Side-chain replacements in a minibinder against ribosomal protein eL38

An arginine on one of the target's helices offers a binder both a charged tip and a long flank to lie against. Around it, the site combines lysines, polar and hydrophobic side chains, and a proline-containing loop. The target is large ribosomal subunit protein eL38 from Drosophila melanogaster, and the binder is a helical minibinder of 91 residues.

Target sequence: MPREIKEVKDFLNKARRSDARAVKIKKNPTNTKFKIRCSRFLYTLVVQDKEKADKIKQSLPPGLQVKEVK

Starting binder sequence: SLREDYREALRRSRDAERSGELDDYIIAIWVLLNGLEAVAAASRRLAGSASRAMREIEAFVYRPEVSRDEARNFMREMLRTFVRLYHLHMQ

In silico complex, binder last:
Amino acid sequence: MPREIKEVKDFLNKARRSDARAVKIKKNPTNTKFKIRCSRFLYTLVVQDKEKADKIKQSLPPGLQVKEVK
Amino acid sequence: SLREDYREALRRSRDAERSGELDDYIIAIWVLLNGLEAVAAASRRLAGSASRAMREIEAFVYRPEVSRDEARNFMREMLRTFVRLYHLHMQ
Repeated sequence: MPREIKEVKDFLNKARRSDARAVKIKKNPTNTKFKIRCSRFLYTLVVQDKEKADKIKQSLPPGLQVKEVK
Repeated sequence: SLREDYREALRRSRDAERSGELDDYIIAIWVLLNGLEAVAAASRRLAGSASRAMREIEAFVYRPEVSRDEARNFMREMLRTFVRLYHLHMQ
């Protein structure tokens, strides 16, 4: 089952885990979805505010592979 | 780059002070962690101090609950530390 994260703090904590491999960012007309692939689970954060989504992207660790998808 | 991390840390910190929202304080703290990592990588002399601050950030952000006021005060402390280390590096 997919693992949805509701809070930005929890999502950013997942992004720093040693088993976090990559994050995919999909910008939709009504939201932005961040998906972090870890060893066991795919974690998803849905952000409605475009400005907030941009801030979150900038806070991601520099060593994490980040891919923006259409 | 360290210079870009410095600018972003200042920007996120100012945004958080303006909004007062917990999420913005948390975002700024994570940007500060990125900047401290860059200082540690760029300066053998300052790596110890930068690493200590990084450990403080990790201990703070992995707490299960933090209040808005706690996050604001912690952001201010870490920003002060990062700004000091950045300017020492640029000397």

Every structure and binding outcome here comes from computational prediction, not measurement. Each variant is compared with the reference, the best design up to that point, beginning with the starting binder.

Q: Binder Asp15, on helix 1, only grazes target Lys55. What consequence is Asp15→Glu predicted to have for binding?

A: Predicted binding becomes weaker, so the reference stays. Glu15 forms a salt bridge with target Lys55 but also approaches the negative target Glu51. That repulsion, along with contacts lost elsewhere, may outweigh the new pairing.

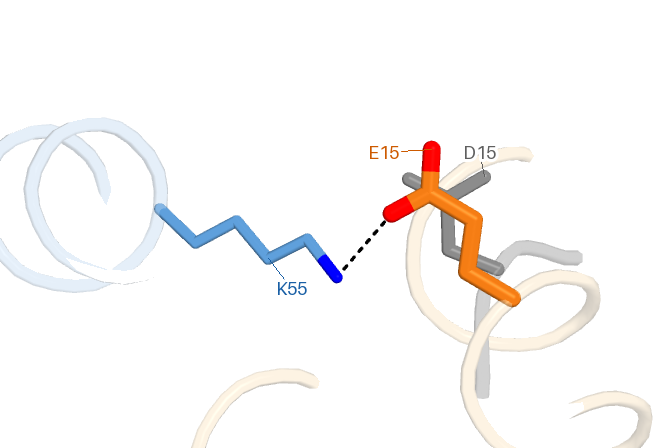
Asp15→Glu is shown with target Lys55, the old side chain in gray, the new one in orange and the target in blue. In every panel, a dashed line is a polar contact in that particular model; the discussion ignores those that don't recur across predictions.

Q: Binder Asp5, on helix 1, has no steady contact with the target. True or false: relative to the reference, Asp5→Phe is expected to favor binding.

A: True in the prediction, and this variant becomes the reference. Phe5 rests against target Pro62, and binder Asp15 gains a salt bridge with target Lys55. Aromatic rings pack well on proline, which probably extends the interface.

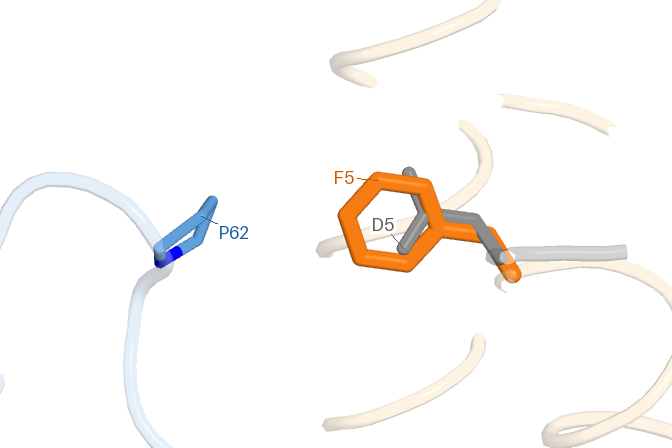
Asp5→Phe is shown with target Pro62.

Q: Binder Asn34, on helix 2, touches target Pro62 and hydrogen-bonds to target Arg16 and the backbone of target Ser59 and Leu60. Is the Asn34→Thr variant predicted to be a stronger or weaker binder than the reference?

A: Far weaker as modelled, so Asn34 stays. Thr34 keeps only the contact with target Pro62, and binder Phe5, Glu8 and Asp15 lose their packing. Threonine is probably too short to replace an amide that both donates and accepts hydrogen bonds.

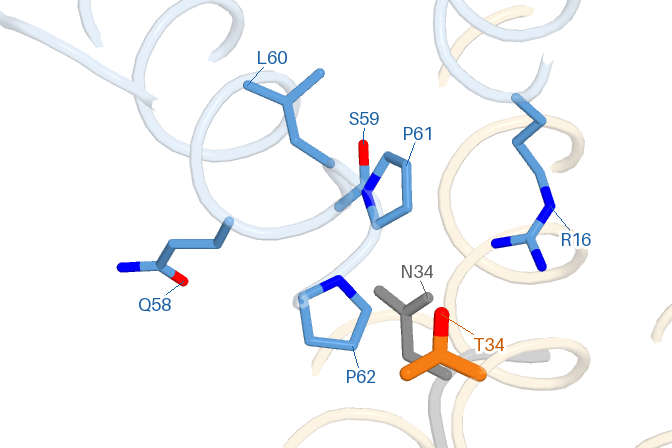
Asn34→Thr is shown with target Arg16, Ser59, Leu60 and Pro62.

Q: Binder Glu8, on helix 1, lies against target Gln58. What does Glu8→Leu do to predicted binding?

A: Predicted binding becomes stronger, and Leu8 is carried forward. It touches the same glutamine, while binder Asp15 and Ile27 lose some packing. The contacts do not explain the gain, though an uncharged side chain may be easier to shield from water here.

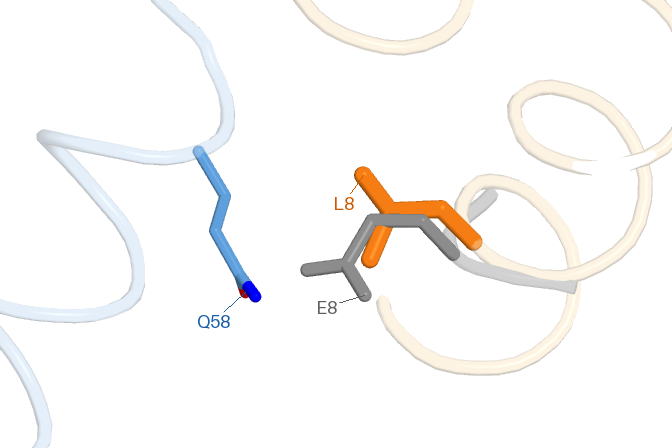
Glu8→Leu is shown with target Gln58.

Q: Binder Tyr62, on helix 3, rests on target Asn13. True or false: Tyr62→Gly would favor binding in the model.

A: False; modelled binding is about the same, and the reference stays. Gly62 hardly reaches target Asn13, and binder Asn34 loses its hydrogen bond to target Arg16. New contacts may compensate, as binder Glu58 pairs with that arginine and binder Val61 packs against target Asn13.

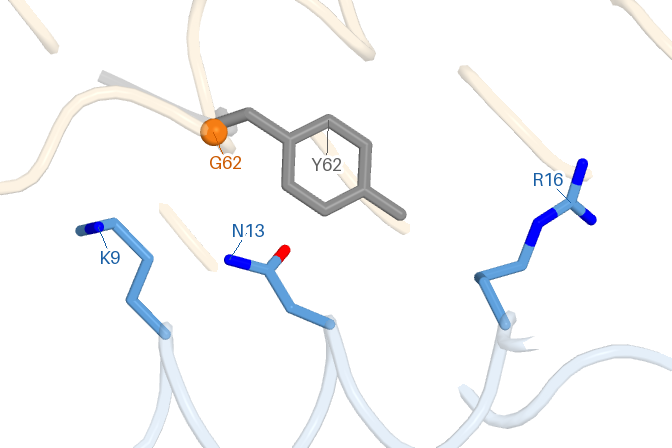
Tyr62→Gly is shown with target Lys9, Asn13 and Arg16.

Q: Binder Ile27, on helix 2, sits against target Lys55 and Ile56. Is the Ile27→Thr variant expected to bind more strongly or more weakly than the reference?

A: Far more weakly in the prediction, so Ile27 stays. Thr27 still touches target Ile56 and makes a backbone hydrogen bond to target Ser59, but leaves target Lys55, while binder Val31 loses its packing on that serine. New hydrogen bonds from binder Arg12 apparently cannot make up for the lost hydrophobic bulk.

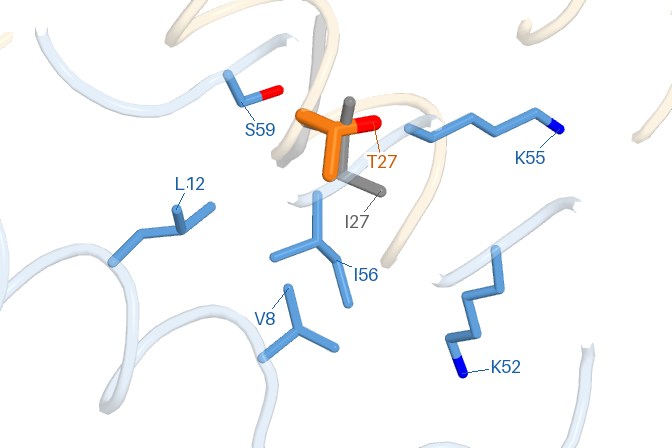
Ile27→Thr is shown with target Lys55, Ile56, Ser59 and nearby residues.

Q: Binder Glu37, on helix 2, forms a salt bridge with target Arg16. What consequence does Glu37→Gln have for computed binding?

A: Essentially none is predicted, and the reference keeps Glu37. Gln37 hydrogen-bonds to the same arginine, suggesting that a neutral polar partner serves about as well as a charged one.

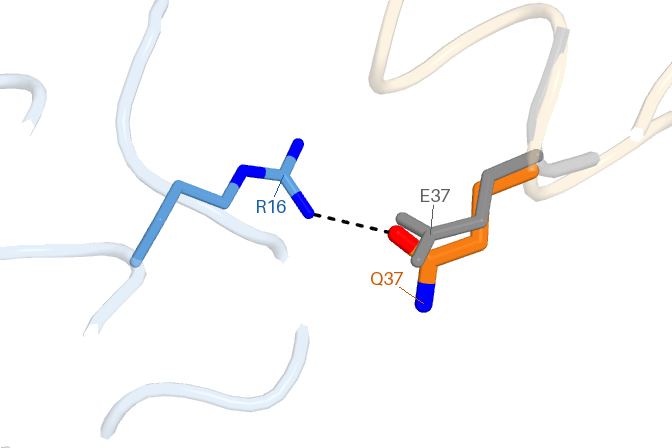
Glu37→Gln is shown with target Arg16.

Q: Binder Leu33, on helix 2, leans on target Arg16. True or false: relative to the reference, Leu33→Trp is predicted to favor binding.

A: True; the predicted gain is large, and this variant becomes the reference. Trp33 packs against the same arginine, although binder Glu37 loses its salt bridge and binder Trp30 and Asn34 give up contacts with target Asn13 and Ser59, respectively. The broad indole ring probably covers the arginine better and may add a cation–π attraction, the pull between a positive charge and an aromatic face.

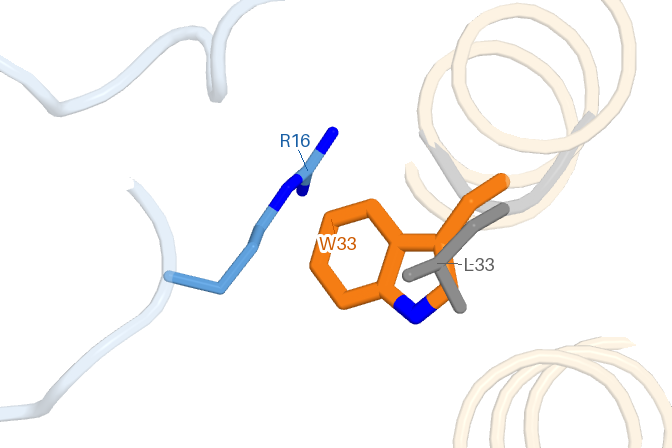
Leu33→Trp is shown with target Arg16.

Q: With Trp33 in the binder, its Tyr62 still touches target Asn13. Is the Tyr62→Gly variant modelled as a stronger or weaker binder than this reference?

A: Neither; it is predicted to be about on par, and Tyr62 stays. Gly62 only brushes target Asn13, and no other contact changes, so the tyrosine's packing appears to contribute little.

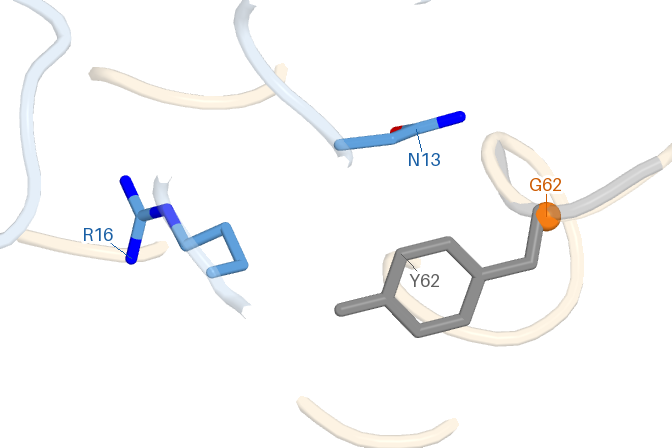
Tyr62→Gly is shown with target Asn13 and Arg16.

Q: Binder Leu8 lies against target Gln58. How does Leu8→His affect predicted binding?

A: Predicted binding is about unchanged, and Leu8 stays. His8 keeps the contact, binder Val31 and Asn34 also reach target Gln58, and binder Trp30 meets target Ser59. Since leucine and the mostly neutral histidine fare alike, avoiding glutamate's charge may matter more here than exact shape.

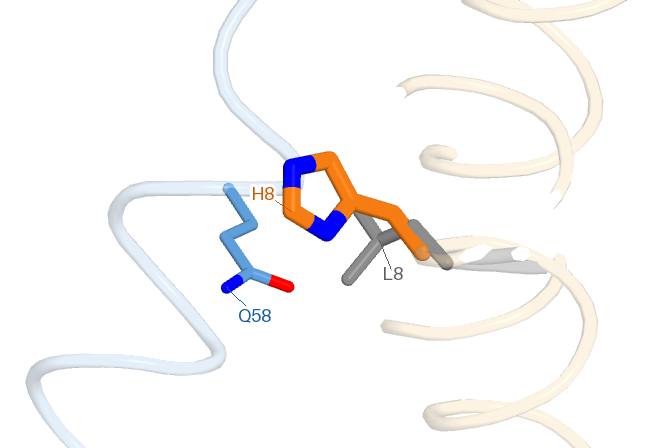
Leu8→His is shown with target Gln58.

Q: Binder Arg12, on helix 1, packs against target Lys55 and hydrogen-bonds to target Gln58. True or false: Arg12→Tyr is expected to favor binding.

A: False; it is predicted to disfavor binding, and Arg12 stays. Tyr12 touches both residues but lacks the hydrogen bond. Among other shifts, binder Leu8 leaves target Gln58, binder Asp24 loses its salt bridge with target Lys55, and binder Asp15 nears the like-charged target Glu51. The rigid ring may crowd this part of the interface.

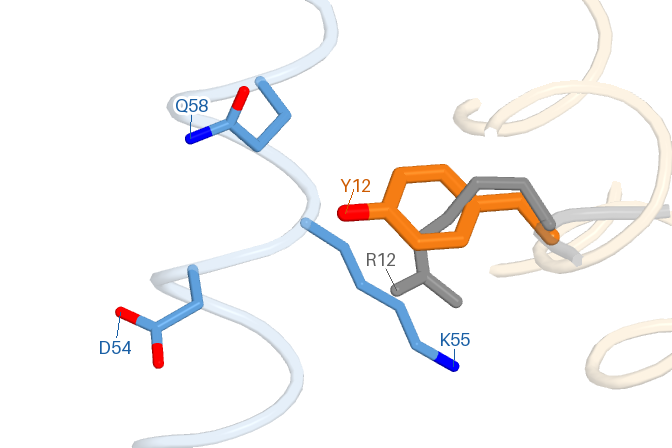
Arg12→Tyr is shown with target Asp54, Lys55 and Gln58.

Q: Binder Trp33 rests on target Arg16. Is the Trp33→Thr variant predicted to be a stronger or weaker binder than the reference?

A: Weaker as computed, so Trp33 stays. Thr33 scarcely reaches the arginine. Binder Glu37 regains its salt bridge and hydrogen bonds appear elsewhere, but these seem to be worth less than a large side chain covering target Arg16.

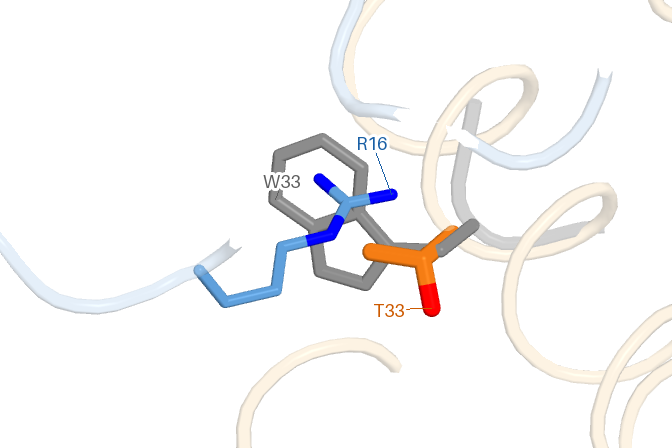
Trp33→Thr is shown with target Arg16.

Q: Binder Trp30, on helix 2, packs against target Leu12 and Arg16. What consequence does Trp30→Asp have for modelled binding?

A: Modelled binding becomes much weaker, and the reference stays. Asp30 still touches target Leu12 and forms a salt bridge with target Arg16, while binder Asn34 loses its hydrogen bond to that arginine. Putting a small charged group beside leucine, in place of a broad ring, probably costs more than the salt bridge returns.

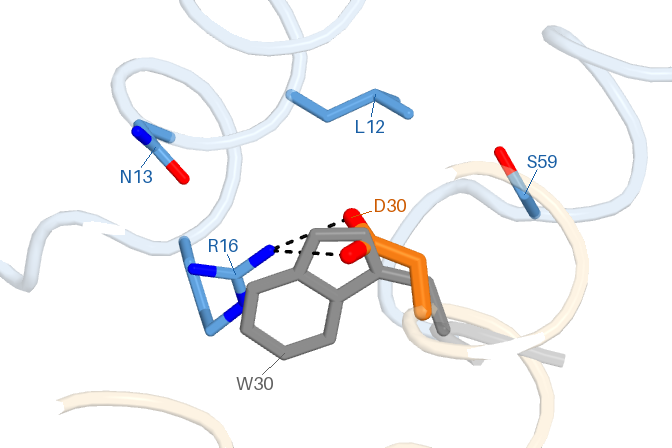
Trp30→Asp is shown with target Leu12, Asn13, Arg16 and Ser59.

Q: Binder Trp30 remains against target Leu12 and Arg16. True or false: Trp30→Phe would favor binding in the model.

A: True, though the predicted gain is slight, and Phe30 is carried forward. It touches target Leu12, Asn13 and Arg16. Binder Asn34 recovers its hydrogen bond to the backbone of target Ser59, and binder Glu37 its salt bridge. The smaller ring may fit more comfortably beside binder Trp33.

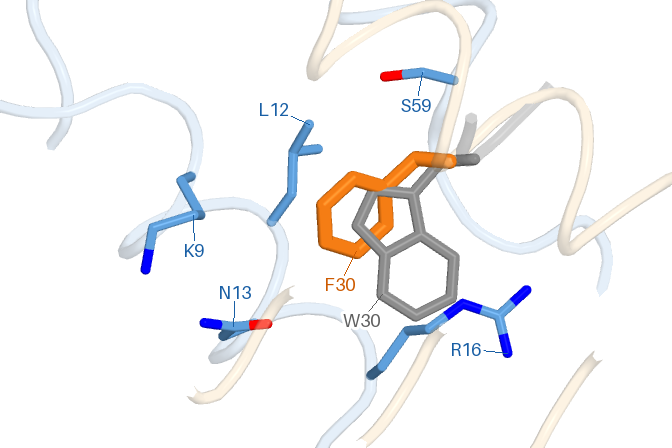
Trp30→Phe is shown with target Leu12, Asn13, Arg16 and nearby residues.

Q: Binder Arg12 still lies along target Lys55 and hydrogen-bonds to target Gln58. Is the Arg12→Glu variant expected to be a stronger or weaker binder than the reference?

A: Neither; predicted binding is about level, and Arg12 stays. Binder Glu12 and Asp15 form salt bridges with target Lys55 as binder Asp24 loses its own, and binder Arg11 takes over the hydrogen bond to target Gln58. The charge reversal seems merely to exchange partners.

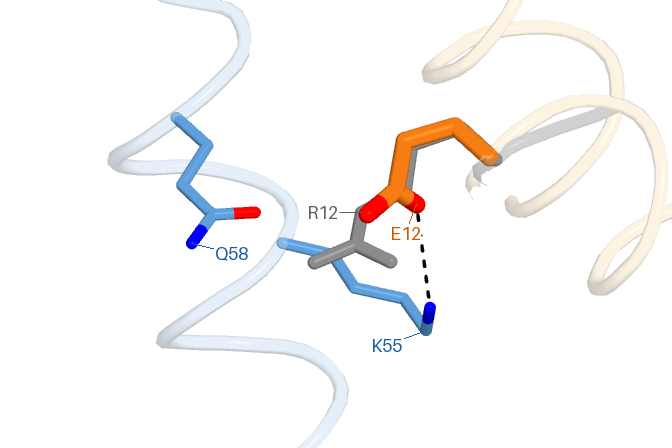
Arg12→Glu is shown with target Lys55 and Gln58.

Q: Binder Tyr62 now shares target Asn13 with binder Phe30. What does Tyr62→Gly do to predicted binding in this setting?

A: Predicted binding hardly changes, and the reference stays. Gly62 makes little contact, while binder Val61 gains packing against target Lys9 and Asn13. The tyrosine ring again looks dispensable.

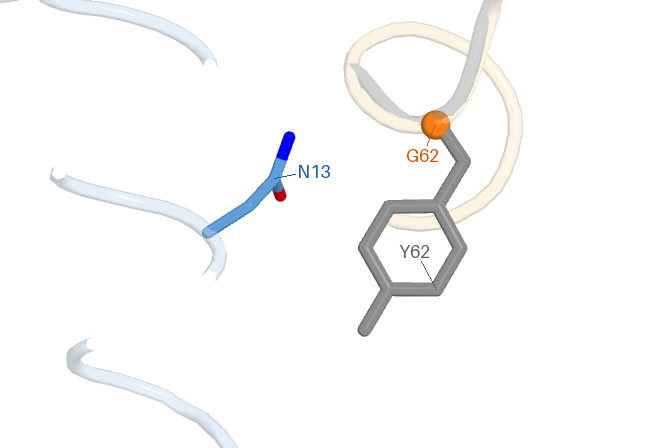
Tyr62→Gly is shown with target Asn13.

Q: Binder Phe30 touches target Leu12, Asn13 and Arg16. True or false: relative to the reference, Phe30→Ile is predicted to favor binding.

A: False; it is expected to disfavor binding, and Phe30 stays. Ile30 keeps target Leu12 and reaches target Ser59, but loses target Asn13 and Arg16. Hydrophobicity alone seems insufficient, probably because a flat ring spans the leucine and arginine better than a branched side chain.

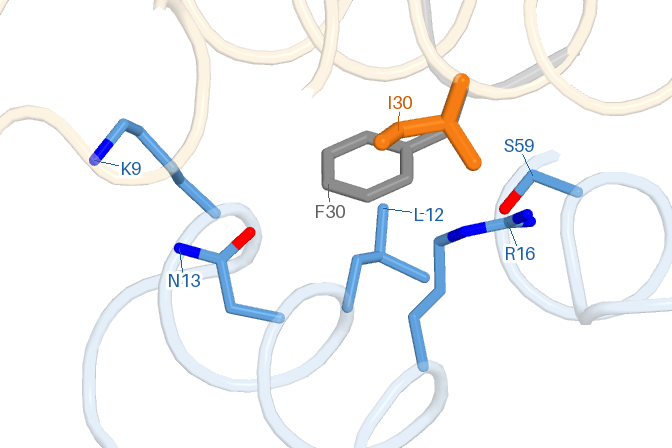
Phe30→Ile is shown with target Leu12, Asn13, Arg16 and Ser59.

Q: Binder Arg63, in a loop, hydrogen-bonds through its backbone to target Lys9. Is the Arg63→Gln variant computed to be a stronger or weaker binder than the reference?

A: Neither; it is modelled as about equal, and Arg63 stays. Gln63 keeps the hydrogen bond, and binder Asp15 gains a salt bridge with target Lys55. The side chain probably matters little because the backbone makes the contact.

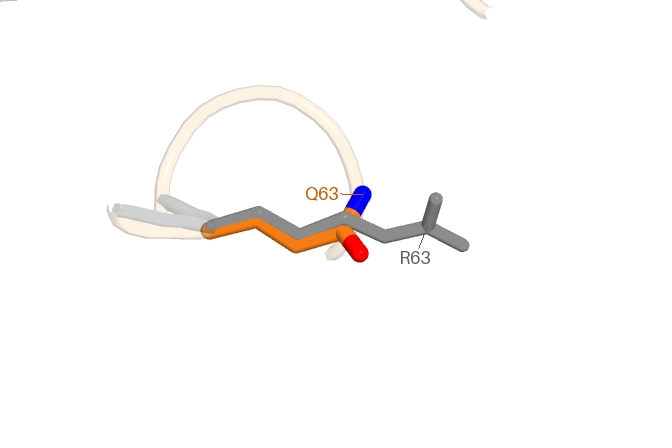
Arg63→Gln is shown with no target residue close enough to be drawn.

The best design overall carries Asp5→Phe/Glu8→Leu/Trp30→Phe/Leu33→Trp. It is predicted to bind far better than the starting binder, and its interface is modelled with confidence.

Final binder sequence: SLREFYRLALRRSRDAERSGELDDYIIAIFVLWNGLEAVAAASRRLAGSASRAMREIEAFVYRPEVSRDEARNFMREMLRTFVRLYHLHMQ

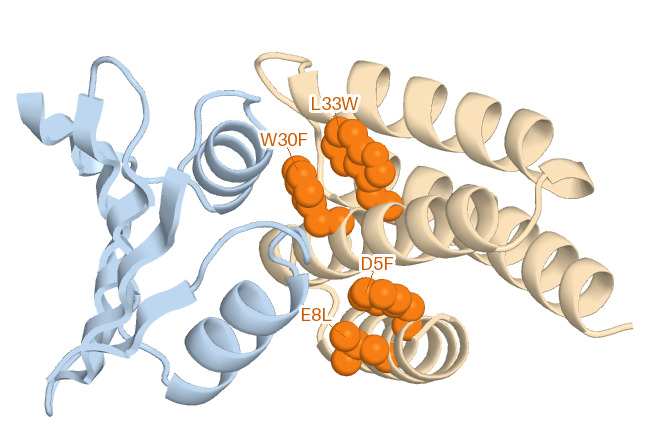
The whole final complex is shown with the target in pale blue, the binder in pale orange and the side chains that differ from the start as orange spheres.

The predictions favor an interface carried by binder helix 2, with aromatic rings around target Arg16: tryptophan at binder position 33 and phenylalanine, slightly ahead of tryptophan, at 30. They also favor hydrophobic isoleucine at binder position 27, against target Lys55 and Ile56, and asparagine at 34, linking the arginine to the target's backbone. On binder helix 1, they favor phenylalanine at 5 against target Pro62 and leucine or histidine at 8 against target Gln58. The binder has more freedom elsewhere, accepting glutamate at 12, glutamine at 37 or 63, and glycine at 62.

The binder replacements most disfavored in the predictions are threonine at 27 or 34 and aspartate at 30, followed by isoleucine at 30, threonine at 33, tyrosine at 12 and glutamate at 15, near target Glu51. Although the site is rich in positive charge, an added salt bridge is not expected to repay the loss of a well-placed aromatic ring.